The target is a phosphotransacetylase from Actinomycetota.

Target sequence: MTIAATCPRCLGPLRPPDLWSSQYRCDEHGEVSPYRTAVSSREQSLHALATSSTVPVWLPEPMPVHWYVSGVGWAGDDRTGPRATALALAGPSPLGGPAEMILVAEEPGVGLGARLAGIAGPDPEALPGVPEAKVEAAGHPTAMWPLVVPPDRAAFVGEARGVWLWLVLWPADAALILLEHLVLRDVRDAPEIGERSFFGAVSEHLTVGPPAVR

Starting binder sequence: MSLRALGYDPDDPIFIRFLRRMKRALKRKLGVDPNGKLDREQVEAELRRLFGDHYSKDAKFIFEFLTQ

Predicted structure:
Amino acid sequence: MTIAATCPRCLGPLRPPDLWSSQYRCDEHGEVSPYRTAVSSREQSLHALATSSTVPVWLPEPMPVHWYVSGVGWAGDDRTGPRATALALAGPSPLGGPAEMILVAEEPGVGLGARLAGIAGPDPEALPGVPEAKVEAAGHPTAMWPLVVPPDRAAFVGEARGVWLWLVLWPADAALILLEHLVLRDVRDAPEIGERSFFGAVSEHLTVGPPAVR
Amino acid sequence: MSLRALGYDPDDPIFIRFLRRMKRALKRKLGVDPNGKLDREQVEAELRRLFGDHYSKDAKFIFEFLTQ
């Protein structure tokens, strides 16, 4: 089944390119990179996504205990490849109950990370204050700045490999998973981890989540 | 498992700020006023849930931080 591409900033429908316009367009946001998702590796393997992507595909390795890949998203067209990638994960919250996490690598201007975080986009506004979390990305300690976001989630943003790295977690206290020293590998560097099979326990946040309040 | 085995340095300002975030999250979960203090027995119970069988002396640093 083929799912039509949507706006990464609002999930709205897109006008495709034609003879006079080379860009996908959203009525609300103008020219955008078309956003697509998959909930199984048969629809979109991590390896194939990484092969075509101009940005990282971040995957925790090792995966936190009892966590699993629940879906993947990307924004980009066939000409350039993905300009943004999102990996959705699900598992137990450290404080109990179910939790979800989405890792985003994206070029400035795409707006996928901001939508998932629930803030105005397309990029994070000025990052006042200091970092409050740290991950390891492709072997490098990476400082993460907390964002002011709706109270049902926690969101952090940093920079890795020249692009934004977003980390969004639901519920907000699931952010305590970061005590386990989250280690991210870029699937582009390690094709073998990109052959991981996954079946989505569908992440609403990738496909159905409410639009940002503004 | 120790803090150092997890890659955390008690002298790292980022780690200390993360612990403050953790303290706020625990107060919210346990219904403690933001200006109140966490109960030591409750904090120990939550840390054992979080670390499981890997609870160690270095989790004691986290424990003392959270209960002050």

All structures and changes in binding described here come from computational prediction, and none was measured experimentally.

L6H, in a loop near the binder's N terminus, leaves predicted binding essentially unchanged. Neither the starting design nor this variant has a reliable placement on the target, so no contacts can be assigned. The starting design remains the baseline.

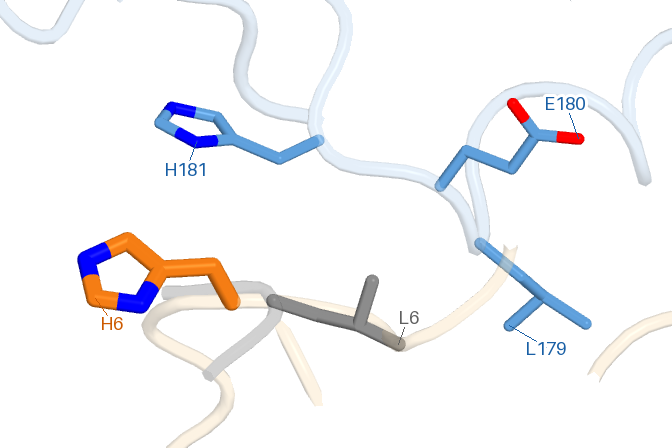
L6H near target L179, E180 and H181, with the old side chain in gray, the new one in orange and target residues in blue. Only one of the repeated predictions is pictured each time, with dashes for its possible hydrogen bonds; the text goes by what most predictions agree on, which may be fewer bonds.

R17P/F18V/A25L, all in binder helix 1, is disfavored by the calculation and dropped. The binding mode is still undefined. Proline may disturb the helix, but its effect cannot be separated from those of the other mutations.

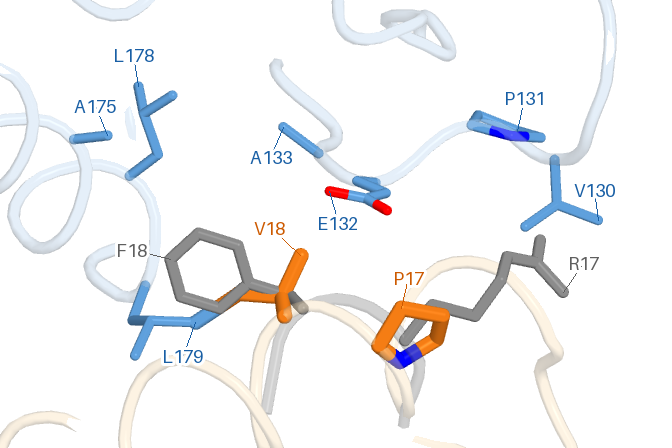
R17P and F18V with target V130, P131, E132, A133, A175, L178 and L179.

With I14M, computed binding stays about level. Exchanging a branched hydrophobic residue in helix 1 for a flexible one does not settle the binder on the target, and I14 is retained.

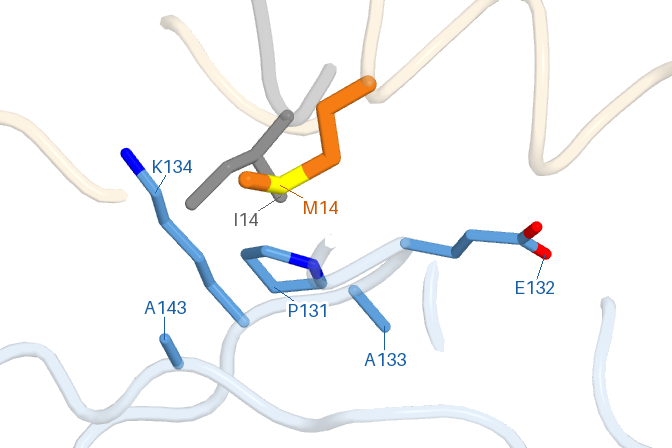
I14M with target P131, E132, A133, K134 and A143.

L6A/F18Y/A25G comes out behind in the prediction and is discarded. Glycine could weaken helix 1, although without a dependable model of the complex the cause is unknown.

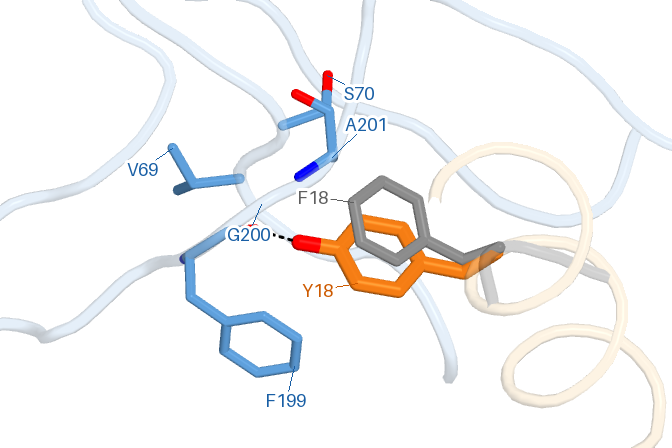
F18Y with target V69, S70, F199, G200 and A201, the old binder overlaid on the new pose.

R17W reduces predicted binding. It replaces a positive charge on helix 1 with a bulky aromatic ring, but the placement is too uncertain to explain the loss. R17 stays.

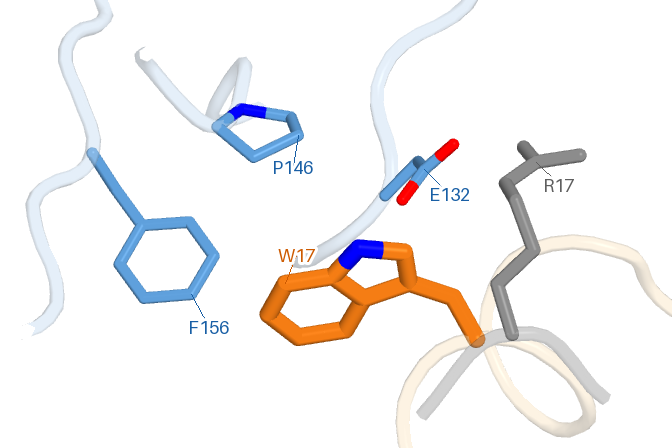
R17W with target E132, P146 and F156, the old binder overlaid on the new pose.

R49Y, in helix 2, makes little difference to computed binding and is not adopted. The interface remains unresolved, so the result says little about this position in a bound complex.

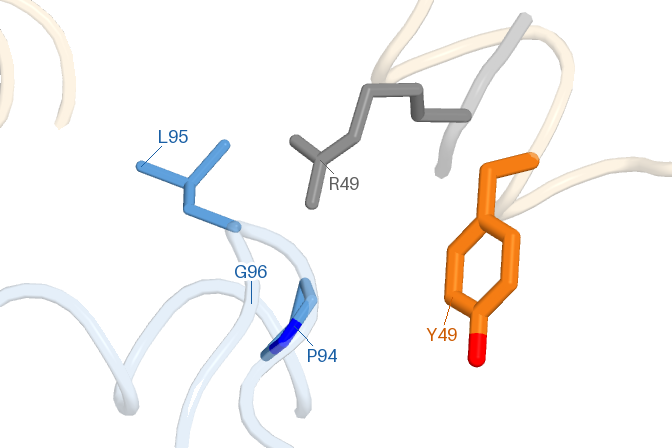
R49Y with target P94, L95 and G96.

For M22N, predicted binding is about the same. A polar amide in place of this hydrophobic helix 1 residue again yields no well-defined complex, and the starting design is still the baseline.

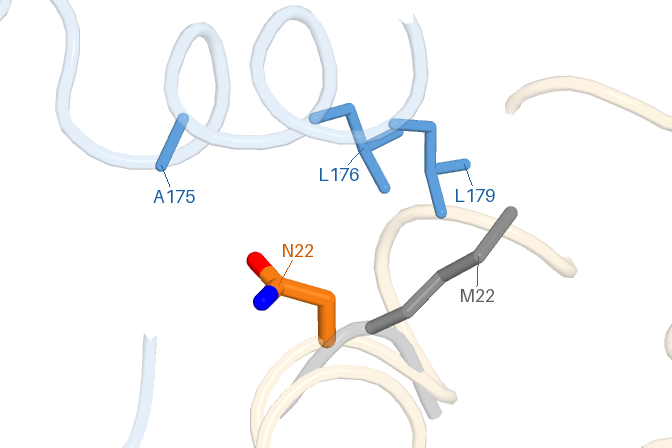
M22N with target A175, L176 and L179.

E46I improves predicted binding greatly and becomes the baseline. The binder now takes up a defined position, with I46 in helix 2 resting against L95 in a target loop. Glutamate is costly to shield from water beside a leucine, whereas isoleucine offers a matching nonpolar surface, which probably accounts for the gain.

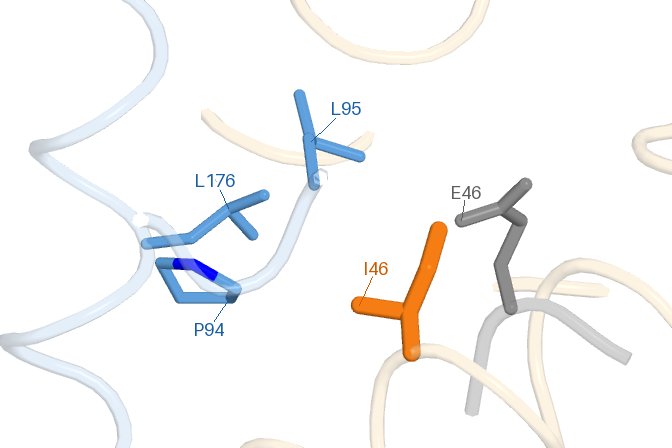
E46I with target P94, L95 and L176.

I62T, in helix 3, has no appreciable effect on computed binding. Both side chains lie against target L179, suggesting that the smaller, more polar threonine keeps enough nonpolar surface for this contact. The baseline keeps I62.

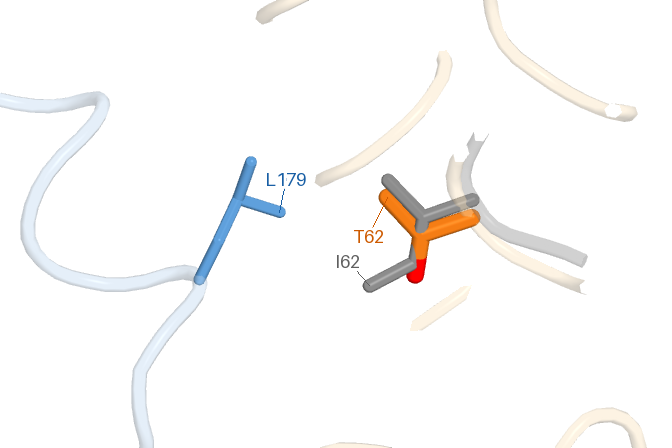
I62T with target L179.

L3K/A5E/A45R is favored by the calculation and carried forward. None of these positions, two in the N-terminal loop and one in helix 2, contacts the target consistently before or after. Elsewhere, the backbone of binder G7 gains a hydrogen bond to target H181, M22 meets target L179, and I46 reaches target P94. Binder Y8 and F51 lose their packing with target L179, as does K29 with target D173. The added charges may act indirectly, by shifting how the binder sits, and no single mutation can be credited.

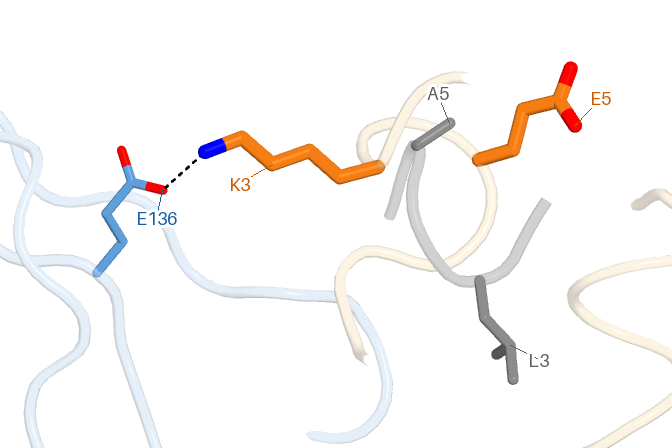
L3K and A5E with target E136, the old binder overlaid on the new pose.

With F18L, computed binding goes up, and the variant becomes the baseline. The phenylalanine in helix 1 touches target E132, A133, L178 and L179, while leucine keeps only L178 and L179. The contacts alone therefore do not explain the gain. A smaller aliphatic side chain may simply fit more easily between the target's strand and helix.

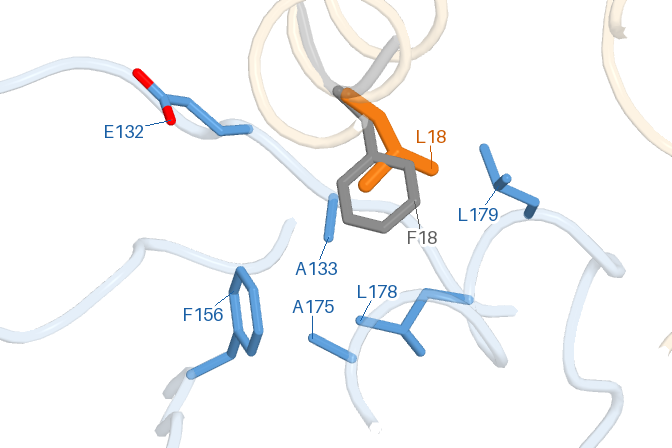
F18L with target E132, A133, F156, A175, L178 and L179.

Y8H/I14L/L18F lowers predicted binding and is not kept. In the baseline, binder Y8 hydrogen bonds to the backbone of target K134 and L178, linking the strand and helix. Histidine instead bonds to the backbone of target L178, L179 and H181, giving up the link to the strand. Binder L14 preserves the packing along target P131 to K134 and adds A143, and F18 regains target E132 and A133. Since F18L alone was favored, its reversal probably contributes to the decline, though the shares of the three mutations are unresolved.

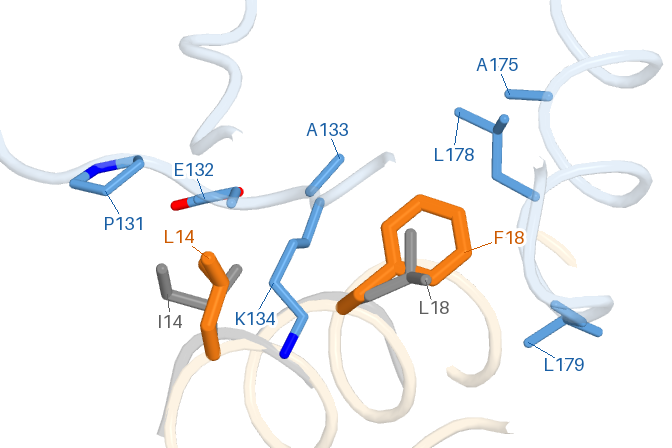
I14L and L18F with target P131, E132, A133, K134, A175, L178 and L179.

L6F/L26A/R49S falls far behind in the prediction and is rejected. Binder position 6 only grazes the target with either side chain. In helix 1, alanine at 26 still touches target L95 but no longer reaches L176. In helix 2, serine at 49 stays against target P94 but loses the hydrogen bonds that arginine makes to the backbone of P94 and L95. Binder I46 also loses contact with P94. Together these changes suggest a looser hold on the target loop and neighboring helix, without singling out one mutation.

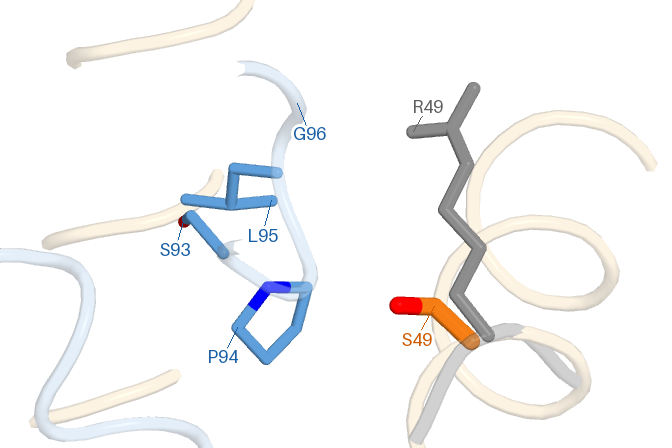
R49S with target S93, P94, L95 and G96.

L50K sends computed binding sharply down, so L50 is retained. This helix 2 leucine is surrounded by target P94, I177, L179 and E180. Lysine contacts only E180, with which it forms a salt bridge. Binder L6 picks up target L179, but R49 loses its packing on target P94, and Y8 loses its packing on target H181 and its hydrogen bond to L178. An ion pair appears to be a poor substitute for hydrophobic packing here.

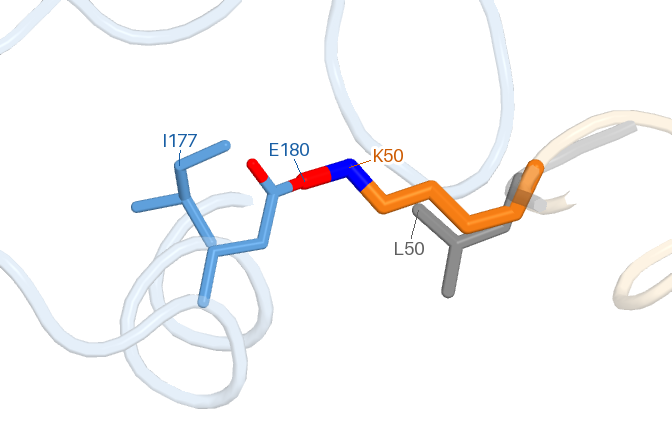
L50K with target I177 and E180, the old binder overlaid on the new pose.

L19Y, in helix 1, is strongly disfavored by the calculation and set aside. Both residues contact target L179, and the differences lie elsewhere. Binder F15 and L50 gain packing with target K134 and L176, respectively, while Y8 loses its hydrogen bonds to the backbone of target K134 and L178, and R49 loses its bond to L95. The larger ring may displace the binder enough to break these geometrically demanding interactions.

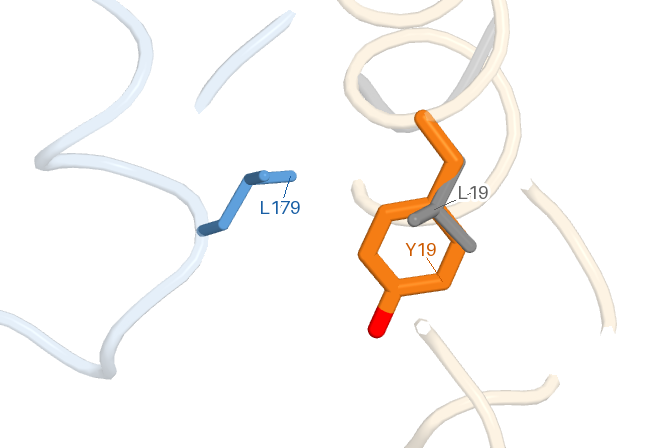
L19Y with target L179.

With Y8F/L18K/L66R, predicted binding is greatly reduced, and the baseline stands. The variant can no longer be placed reliably on the target. Phenylalanine lacks the hydroxyl that lets Y8 bond to the target backbone. Lysine at 18 puts a charge where leucine met target L178 and L179, and arginine at 66, in helix 3, replaces a leucine that only brushed L179. Any of these could contribute.

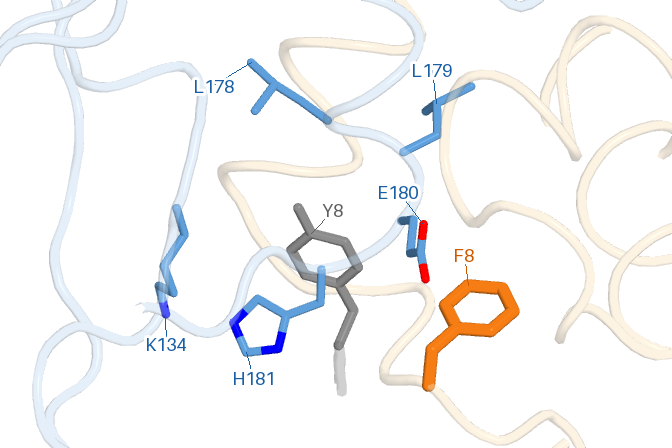
Y8F with target K134, L178, L179, E180 and H181, the variant overlaid on the earlier design's pose.

A25I comes out ahead in the prediction and is adopted. Alanine at this helix 1 position makes no consistent contact, whereas isoleucine reaches D173 in the target helix. Binder L18 also gains target A133 and loses L179, and L50 loses target P94. The added packing and a small adjustment of the fit may explain the improvement. The earlier leucine and glycine at position 25 came with other mutations and no defined interface, so they offer no direct comparison.

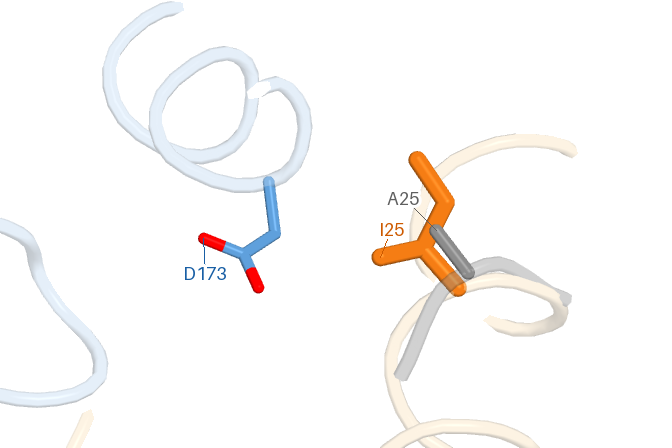
A25I with target D173.

The best design overall carries L3K/A5E/F18L/A25I/A45R/E46I. Its predicted binding is far better than that of the starting design, and its interface is modelled with confidence.

Final binder sequence: MSKRELGYDPDDPIFIRLLRRMKRILKRKLGVDPNGKLDREQVERILRRLFGDHYSKDAKFIFEFLTQ

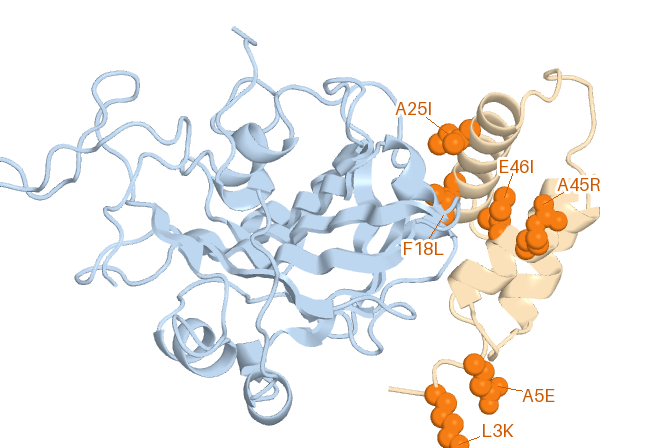
The final complex, with the target in pale blue, the binder in pale orange and side chains that differ from the start as orange spheres.

The predictions favor a binder that covers the target's 94–95 loop and 173–179 helical segment with mostly aliphatic side chains. Binder I46, the source of the largest single-mutation gain, sits on target P94 and L95, and L50 covers target I177, L179 and E180. Binder M22, I25, L26 and I62 extend the packing along the target helix, with threonine tolerated at 62. On the other side, binder I14 lies along target P131 to K134, and L18 spans target E132, A133 and L178.

Around this core, the models favor polar groups that reach the target backbone: tyrosine at binder position 8 for K134 and L178, and arginine at 49 for P94 and L95. Both were replaced in the bound complex only alongside other mutations, so their importance is inferred. The final model also shows hydrogen bonds from the binder G7 backbone to target H181 and from R17 to the backbone of target P131. Binder D12, R21 and K29 form salt bridges with target K134, E132 and D173, respectively, none of them tested directly.

The calculations argue against glutamate at binder position 46, lysine at 50, and aromatic rings in place of the leucines at 18 and 19. Shortening L26 and R49 is also suspect. A new salt bridge or extra contact is not predicted to help when it costs hydrophobic packing or hydrogen bonds to the target backbone.